Student: The target is human calcium homeostasis endoplasmic reticulum protein (CHERP): ETQLDMNEFDNLLQPIIDTCTKDAISAGKNWMFSNAKSPPHCELMAGHLRNRITADGAHFELRLHLIYLINDVLHHCQRKQARELLAALQKVVVPIYCTSFLAVEEDKQQKIARLLQLWEKNGYFDDSIIQQLQSPALGLG

The starting antibody Fv is: VH: EVQLVQSGAEVKKPGESLRISCKGSGYTFTSYMIHWVRQAPGQGLEWMGAINPSGGTTGYNQKFKGRVTISADKSISTAYLQWSSLKASDTAMYYCARDFWEGVKEYFDYWGQGTLVTVSS VL: AIQLTQSPSSLSASVGDRVTITCSATESVNWLYWYLQKPGQSPQLLIYYASNRATGVPDRFSGSGSGTDFTLKISRVEAEDVGVYYCQQWYDYPLTFGQGTKVEIK

Here is the predicted structure of the unmutated complex.
Amino acid sequence: ETQLDMNEFDNLLQPIIDTCTKDAISAGKNWMFSNAKSPPHCELMAGHLRNRITADGAHFELRLHLIYLINDVLHHCQRKQARELLAALQKVVVPIYCTSFLAVEEDKQQKIARLLQLWEKNGYFDDSIIQQLQSPALGLG
Amino acid sequence: EVQLVQSGAEVKKPGESLRISCKGSGYTFTSYMIHWVRQAPGQGLEWMGAINPSGGTTGYNQKFKGRVTISADKSISTAYLQWSSLKASDTAMYYCARDFWEGVKEYFDYWGQGTLVTVSS
Amino acid sequence: AIQLTQSPSSLSASVGDRVTITCSATESVNWLYWYLQKPGQSPQLLIYYASNRATGVPDRFSGSGSGTDFTLKISRVEAEDVGVYYCQQWYDYPLTFGQGTKVEIK
């Protein structure tokens, strides 16, 4: 059974967490697409991002910057019709968004809420997921 | 204040080489991509390509790939657009633009003043 | 490449008129922008992501639309609004612009 090199993934995630440049995002996204070989591979990558983002004590910048990575991946999944990676991200987006939103004050919540506005406009998620994202306390429920 | 200052107007003949420049100031040059957009006389805007000055990675509109070279010298905060052999059809105004990016916001926030390139026999 | 077609190609308006410009894409886009290029100037951003005004853009400018059809409206045009308006997509590379709509103020 093929496994993913999670040390390599984390090495690509660290520059995103630290500085969040467009190049760092692109490198992480490209790695994810290169390793999106099967539904289990996609689920491992999505689960790893969920674990990193929802971890107790994760700093806001870590959460926000990795959500920016997810946003870029969602765009390219839609464009490339990468159904398996999209489906894997759809399974984890509610805990990712809602945990991050509820962890911060109003000014930082607005940064996270802009993602939801974009995701709704771009049609990445069905109405059930969008409703959960719009009511974060219920989404974690 | 953020500025993109481009090199001055050029008058050239077909077959000549040319490099025009776009110098960024008032910000960390390597933190933003620079795009090149052209506008032929009386015509609209056309995207040519972009460079990330940090690592030198480029992307080109296929129409211009092989016709121009986009480069940057980060030590002097300058991006370049270069032709090895100009054609009359290269006559245009050339703009550089800074790619503002903040996760979910992306747009050209600053533009250079333009460089007019005239190629005539 | 995604092609964008604007309508009308040109128009003449009086100060205070409502101006409407449309942009049609050859395939669905979500990352649509509007620019104004005033005479002798570089383009300036008006609207990003179809409906969001850029910083400093007056509220008489508004954008709407989704999918393949987008609209820019100027609710009450002013003399300073003269120039060529362009739509632009950033949904997929290469980035492409509409052919432009020239707006004259009489």
């Amino acid at each position: 059974e093929t496994q993913l090199d999670m040390n390599e993934f984390d090495n690509l995630l660290q520059p995103i967490i630290d500085t969040c440049t467009k190049d760092a995002i692109s490198a992480g996204k490209n790695w994810m697409f290169s390793n999106a070989k099967s539904p289990p591979h996609c689920e491992l990558m999505a689960g790893h991002l969920r674990n990193r983002i929802t971890a107790d004590g994760a700093h806001f910048e870590l959460r926000l910057h990795l959500i920016y990575l997810i946003n870029d991946v969602l765009h390219h999944c839609q464009r490339k019709q990468a159904r398996e990676l999209l489906a894997a991200l759809q399974k984890v987006v509610v805990p990712i968004y809602c945990t991050s939103f509820l962890a911060v004050e109003e000014d930082k919540q607005q940064k996270i809420a802009r993602l939801l506005q974009l995701w709704e406009k771009n049609g990445y998620f069905d109405d059930s997921i969008i409703q959960q994202l719009q009511s974060p306390a219920l989404g974690l429920g | 204040e953020v500025q993109l200052v481009q090199s001055g107007a050029e008058v050239k003949k077909p077959g000549e080489s040319l490099r025009i420049s776009c110098k960024g100031s008032g910000y960390t040059f390597t933190s933003y991509m620079i795009h090149w957009v052209r506008q032929a006389p009386g015509q609209g805007l056309e995207w040519m390509g972009a460079i990330n000055p940090s690592g030198g990675t480029t992307g080109y509109n296929q129409k211009f790939k092989g016709r121009v070279t986009i480069s940057a010298d980060k030590s002097i905060s300058t991006a370049y657009l270069q032709w090895s052999s100009l054609k009359a059809s290269d006559t245009a105004m050339y703009y550089c633009a800074r790619d503002f990016w903040e996760g979910v916001k992306e747009y050209f926030d600053y533009w250079g003043q333009g460089t007019l390139v005239t190629v005539s026999s | 490449a995604i092609q964008l077609t604007q309508s009308p190609s040109s128009l003449s308006a009086s100060v205070g008129d409502r101006v409407t410009i449309t942009c049609s894409a050859t395939e669905s886009v979500n990352w649509l922008y509007w620019y104004l290029q005033k005479p002798g100037q570089s383009p300036q951003l008006l609207i990003y992501y179809a409906s969001n005004r850029a910083t400093g853009v007056p509220d008489r400018f508004s954008g709407s639309g989704s999918g393949t059809d987008f609209t820019l409206k100027i609710s009450r045009v002013e003399a300073e609004d003269v120039g060529v308006y362009y739509c632009q997509q950033w949904y997929d590379y290469p980035l492409t612009f509409g052919q432009g709509t020239k707006v004259e103020i009489k």

Tutor: The structures, and whether each change moves binding up or down, are computed predictions that no measurement has confirmed.

Student: With H: and L: marking the heavy and light chains, no prefix for the target, and each chain numbered sequentially, what does H:Trp101 to Leu do?

Tutor: This CDR-H3 tryptophan rests against the target's Cys20, Thr21, Lys22 and Ile25, where a loop meets a helix. With leucine, the design ranks far lower, and the antibody cannot be placed reliably on the target. A smaller side chain probably cannot replace the ring's broad surface. Tryptophan stays.

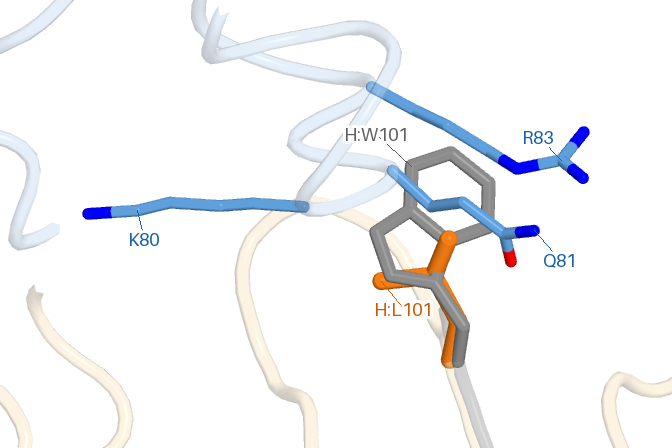
H:Trp101 to Leu, with the old binder overlaid on the new pose, shows the old side chain in gray, the new one in orange, and target residues Lys80, Gln81 and Arg83 in blue. Throughout, dashed lines are the polar contacts of just the one model drawn; the description keeps to bonds found in a majority of the models.

Student: What about L:Trp31 to Leu with L:Tyr91 to Gln?

Tutor: L:Trp31, in CDR-L1, only grazes Leu118 and Asn122. L:Tyr91, in CDR-L3, lies against His75, makes a backbone hydrogen bond with it, and also bonds to Gln78. Computed binding goes down sharply, so neither mutation is kept. No dependable binding arrangement emerges. Lost aromatic surface may be responsible, but the two effects cannot be separated.

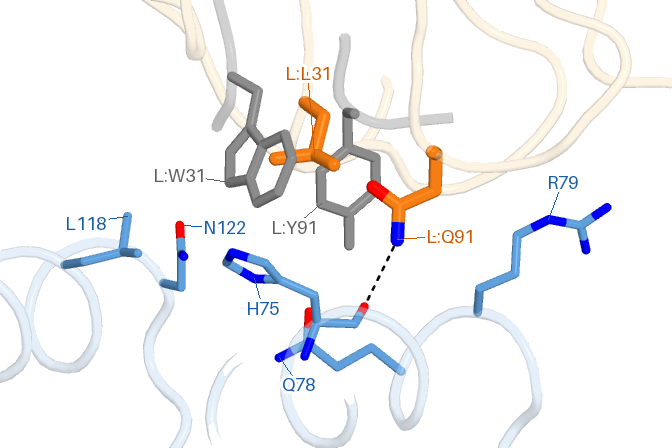
L:Trp31 to Leu and L:Tyr91 to Gln appear with target residues His75, Gln78, Leu118 and Asn122.

Student: And H:Met33 to Glu with L:Trp31 to Tyr?

Tutor: H:Met33, in CDR-H1, leans on Lys22, while L:Trp31 has its faint contact with Leu118 and Asn122. This design outperforms the start by a wide margin in silico and becomes the best design so far. Glutamate keeps the packing against Lys22 and adds a salt bridge to it, despite sitting near the negative Asp23. Tyrosine meets His75 and hydrogen-bonds to Asn122, though L:Tyr91 loses its bond to Gln78. Charge pairing, a better-placed polar ring, or both could explain the gain.

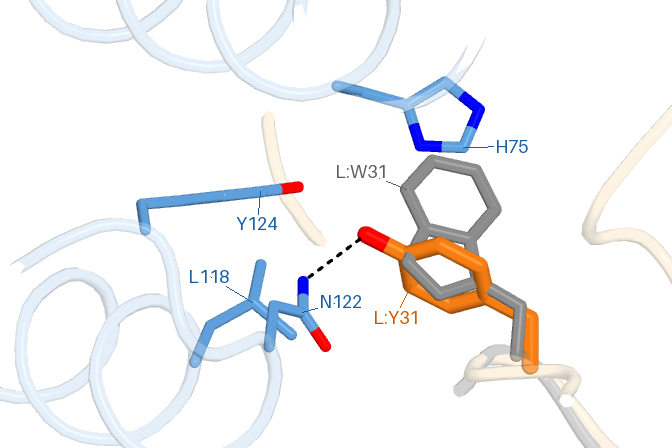
L:Trp31 to Tyr is shown with target residues His75, Leu118, Asn122 and Tyr124.

Student: From there, how does H:Trp101 to Asn fare?

Tutor: The tryptophan still covers Cys20, Thr21, Lys22 and Ile25. Replacing it is expected to hurt badly, and the mutation is dropped. The resulting pose is uncertain, but asparagine seems too small to cover that patch.

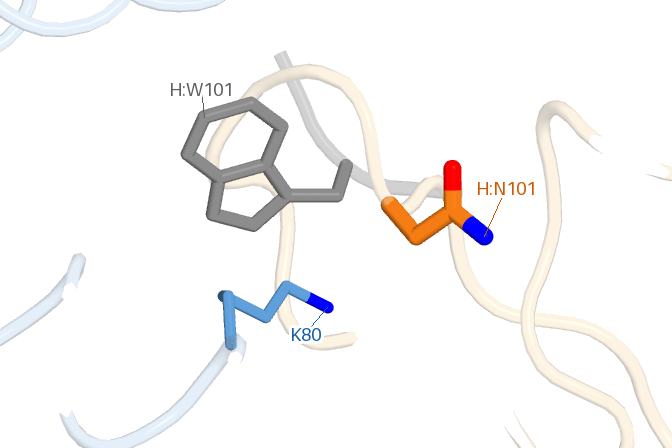
H:Trp101 to Asn is drawn with the target's Lys80, the old binder overlaid on the new pose.

Student: What happens with H:Glu33 to Met and H:Trp101 to Met?

Tutor: Both old residues engage Lys22, the glutamate through its salt bridge and the tryptophan as part of its patch. The pair ranks far below the best design so far and has no trustworthy pose. Flexible methionine may be a poor substitute for a flat ring, although removing the charge could also contribute.

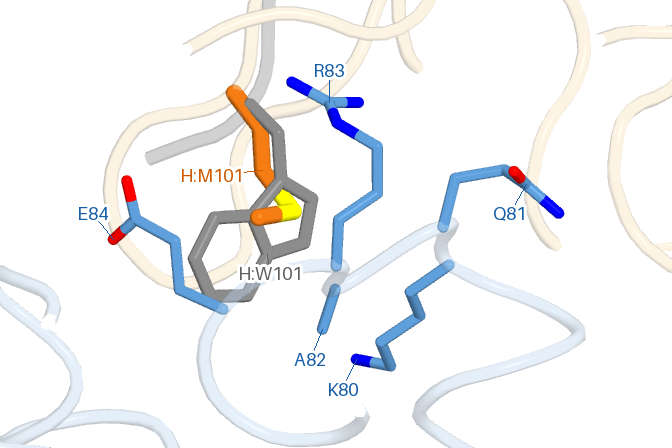
H:Trp101 to Met is drawn with target residues Lys80 through Glu84, the old binder overlaid on the new pose.

Student: And H:Glu33 to Met with H:Glu106 to Asp?

Tutor: H:Glu106, in CDR-H3, forms a salt bridge with Lys22, as H:Glu33 does. Computed binding goes down steeply, so both glutamates stay. The modelled complex is too uncertain to read contacts from. Removing one acid and shortening another plausibly disrupts the charge pairing around Lys22.

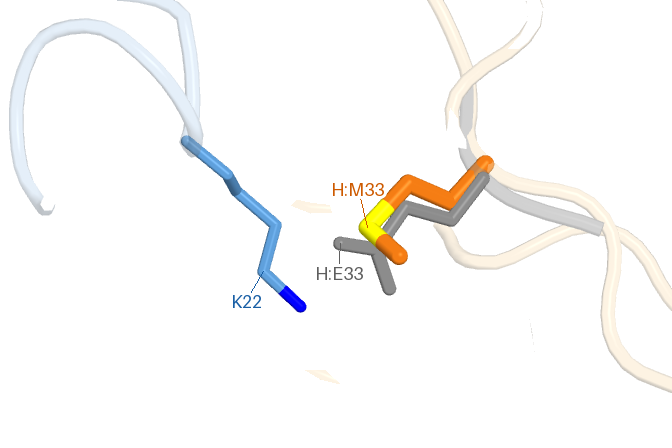
H:Glu33 to Met appears with the target's Lys22.

Student: What does L:Tyr91 to Glu do?

Tutor: At this stage the tyrosine touches His75 and Arg79 and has its backbone hydrogen bond with His75. The design ranks higher, and glutamate is carried forward. It makes the same contacts, so these do not explain the gain. Attraction to the positive Arg79 is conceivable, but no salt bridge from this residue appears.

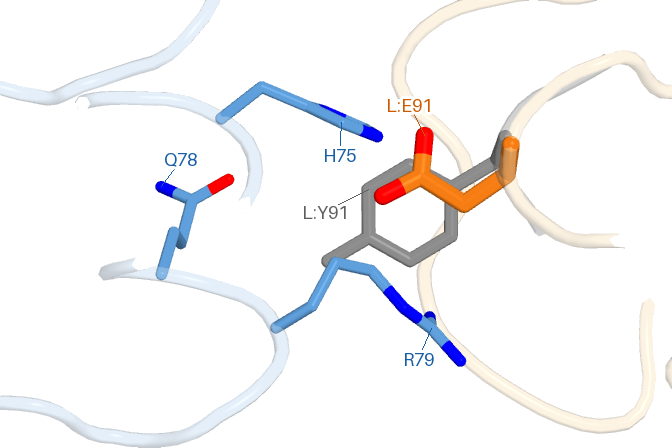
L:Tyr91 to Glu is shown with target residues His75, Gln78 and Arg79.

Student: How about L:Asn30 to Gln?

Tutor: This CDR-L1 asparagine now hydrogen-bonds to Gln78 and sits against Asn122. Glutamine underperforms severely in silico and is not kept. Yet it hydrogen-bonds to His75, Gln78, Asn122 and Tyr124, and contacts appear elsewhere, including L:Ser51 with Lys121. Meanwhile L:Tyr31 loses its bond to Asn122, L:Tyr49 its packing against Leu118, and H:Glu33 its packing against Lys22. The longer side chain may unsettle the wider interface, though the contacts do not clearly explain so large a drop.

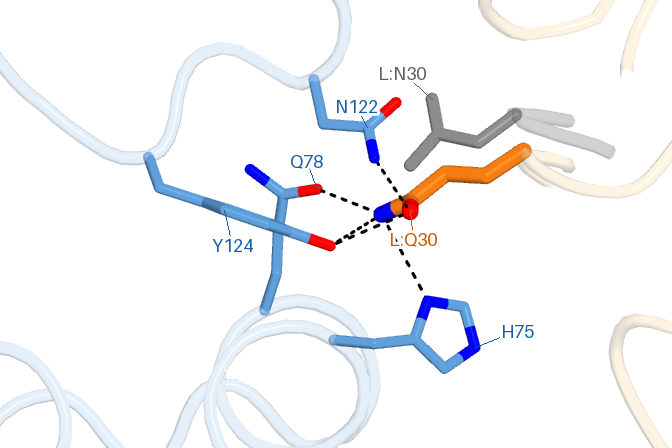
L:Asn30 to Gln appears with target residues His75, Gln78, Asn122 and Tyr124.

Student: What about H:Trp101 to Glu with H:Val104 to Ile?

Tutor: The tryptophan covers its patch around Lys22, and H:Val104, also in CDR-H3, nestles against Tyr68, Leu115 and Leu118. Together these mutations are expected to hurt greatly, and both are discarded. The antibody shifts to a different pose, where glutamate only brushes Lys22 and isoleucine reaches Tyr68 and Leu115 but not Leu118. Given the earlier single mutations, losing the ring is the likelier cause.

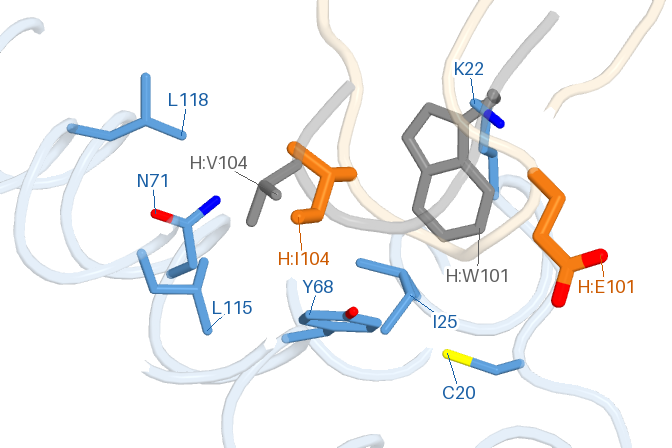
H:Trp101 to Glu and H:Val104 to Ile are shown with target residues including Lys22, Tyr68, Leu115 and Leu118.

Student: And H:Val104 to Ser with L:Tyr31 to Gln?

Tutor: Valine has those same hydrophobic contacts, while the tyrosine touches His75 and bonds to Asn122. Computed binding is essentially unchanged, so the best design so far stands. Serine retains only Leu115, and glutamine hydrogen-bonds to His75. Elsewhere, H:Glu102 gains a salt bridge with Arg114, H:Gly103 a backbone hydrogen bond with Asn71, and L:Ser51 a hydrogen bond to Lys121. These polar contacts may offset the lost packing.

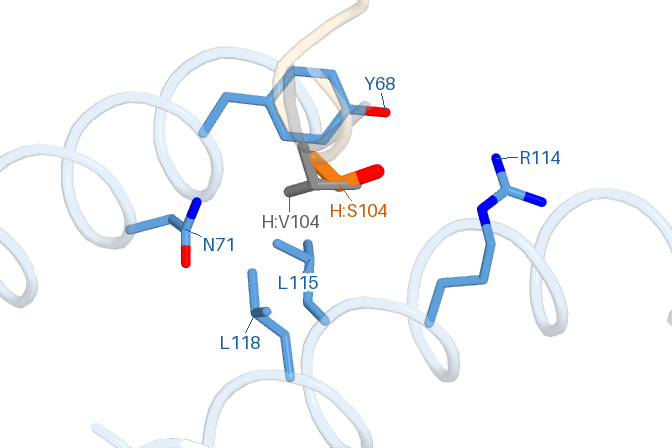
H:Val104 to Ser is drawn with target residues Tyr68, Asn71, Arg114, Leu115 and Leu118.

Student: How do H:Val104 to Asp and H:Lys105 to Tyr fare?

Tutor: Valine again contacts Tyr68, Leu115 and Leu118, and the neighbouring lysine has no stable partner on the target. This design ranks slightly higher, so both mutations are kept. Aspartate stays against Tyr68 and Leu115 and forms a salt bridge with Arg114, while tyrosine lies against that arginine. H:Glu102 also pairs with Arg114 and gains a backbone hydrogen bond with Tyr68. A more negative loop probably suits Arg114, but neither mutation can be credited alone.

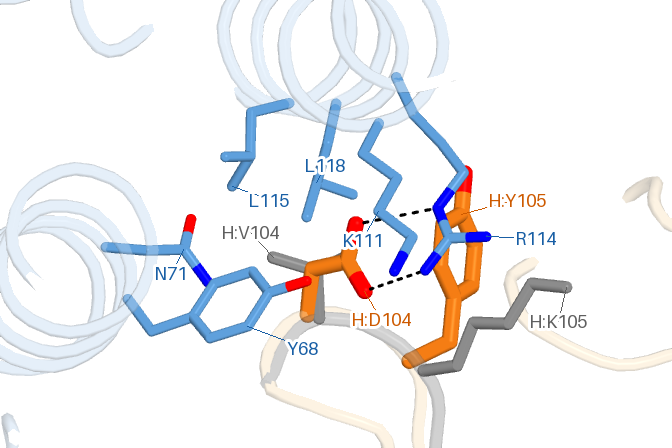
H:Val104 to Asp and H:Lys105 to Tyr appear with target residues including Tyr68, Arg114 and Leu115.

Student: What does H:Asn52 to His do?

Tutor: This CDR-H2 asparagine touches Asp23 and hydrogen-bonds to it. The design ranks about level with the best design so far, and asparagine stays. Histidine hardly reaches Asp23, which suggests that the hydrogen bond contributes little overall.

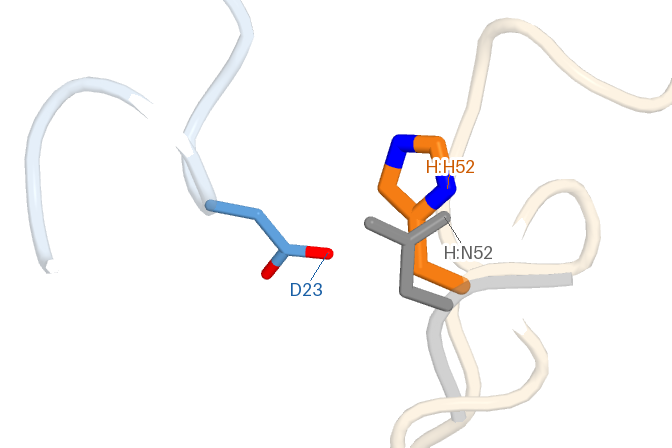
H:Asn52 to His is shown with the target's Asp23.

Student: And H:Trp101 to Gln with H:Glu102 to Gln?

Tutor: The tryptophan spans Cys20, Thr21, Lys22 and Ile25, and the glutamate holds Arg114 and Tyr68. Computed binding goes far down, so neither mutation is retained. In an altered pose, H:Gln101 makes backbone hydrogen bonds with Ser26 and Lys29 and touches His76, while H:Gln102 meets Lys22 and bonds to Asp23. The loop seems to have lost its anchor, and the missing charge may add to that.

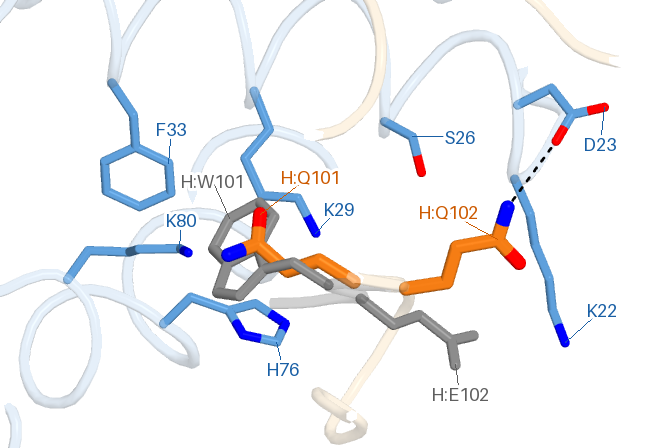
H:Trp101 to Gln and H:Glu102 to Gln are drawn with target residues including Lys22, Asp23, Ser26, Lys29 and His76, the old binder overlaid on the new pose.

Student: What about L:Glu91 to Tyr?

Tutor: The glutamate rests against His75 and Arg79, with a backbone hydrogen bond to His75. Restoring tyrosine is expected to make little difference, and glutamate stays. Tyrosine makes the same contacts, while L:Glu27 loses its salt bridge with Arg79 and H:Glu33 is no longer close to Asp23, changes that may cancel. Glutamate's earlier advantage may therefore depend on the rest of the design.

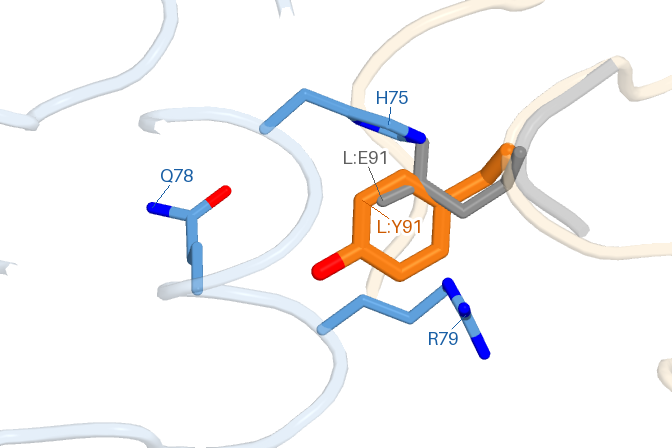
L:Glu91 to Tyr appears with target residues His75, Gln78 and Arg79.

Student: Which design is best overall?

Tutor: The one combining H:Met33 to Glu, H:Val104 to Asp, H:Lys105 to Tyr, L:Trp31 to Tyr and L:Tyr91 to Glu. It ranks far higher than the start and has a confidently predicted interface: VH: EVQLVQSGAEVKKPGESLRISCKGSGYTFTSYEIHWVRQAPGQGLEWMGAINPSGGTTGYNQKFKGRVTISADKSISTAYLQWSSLKASDTAMYYCARDFWEGDYEYFDYWGQGTLVTVSS VL: AIQLTQSPSSLSASVGDRVTITCSATESVNYLYWYLQKPGQSPQLLIYYASNRATGVPDRFSGSGSGTDFTLKISRVEAEDVGVYYCQQWEDYPLTFGQGTKVEIK

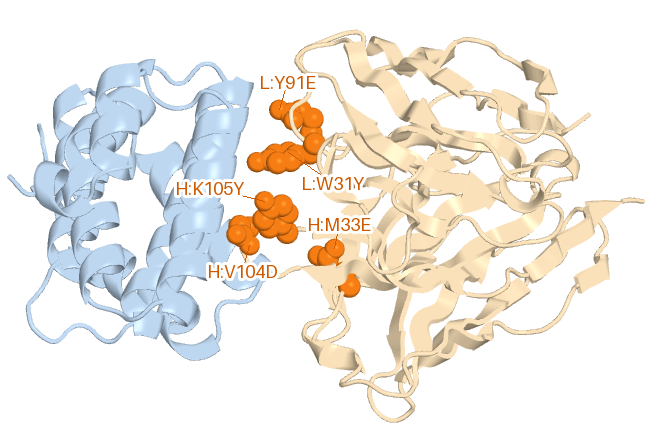
The whole complex shows the target in pale blue and the binder in pale orange, with side chains that differ from the start as orange spheres.

Student: So what does this target want from a binder?

Tutor: Above all, the predictions favor tryptophan at H:101, covering Cys20, Thr21, Lys22 and Ile25. Every design that replaces it ranks far lower. They also favor acids facing the target's positive residues: H:Glu33, H:Asp99 and H:Glu106 around Lys22, and H:Glu102 and H:Asp104 at Arg114, with H:Tyr105 alongside. L:Glu27 and L:Asp92 pair with Arg79, though they and H:Asp99 are never varied. Near His75 and Asn122, the favored combination is a short asparagine at L:30 and a hydrogen-bonding residue such as tyrosine at L:31.

Positions H:52, H:104 and L:91 look more tolerant. The predictions argue against removing the tryptophan ring, trimming the acids around Lys22, or lengthening L:Asn30 to Gln, even though that adds hydrogen bonds.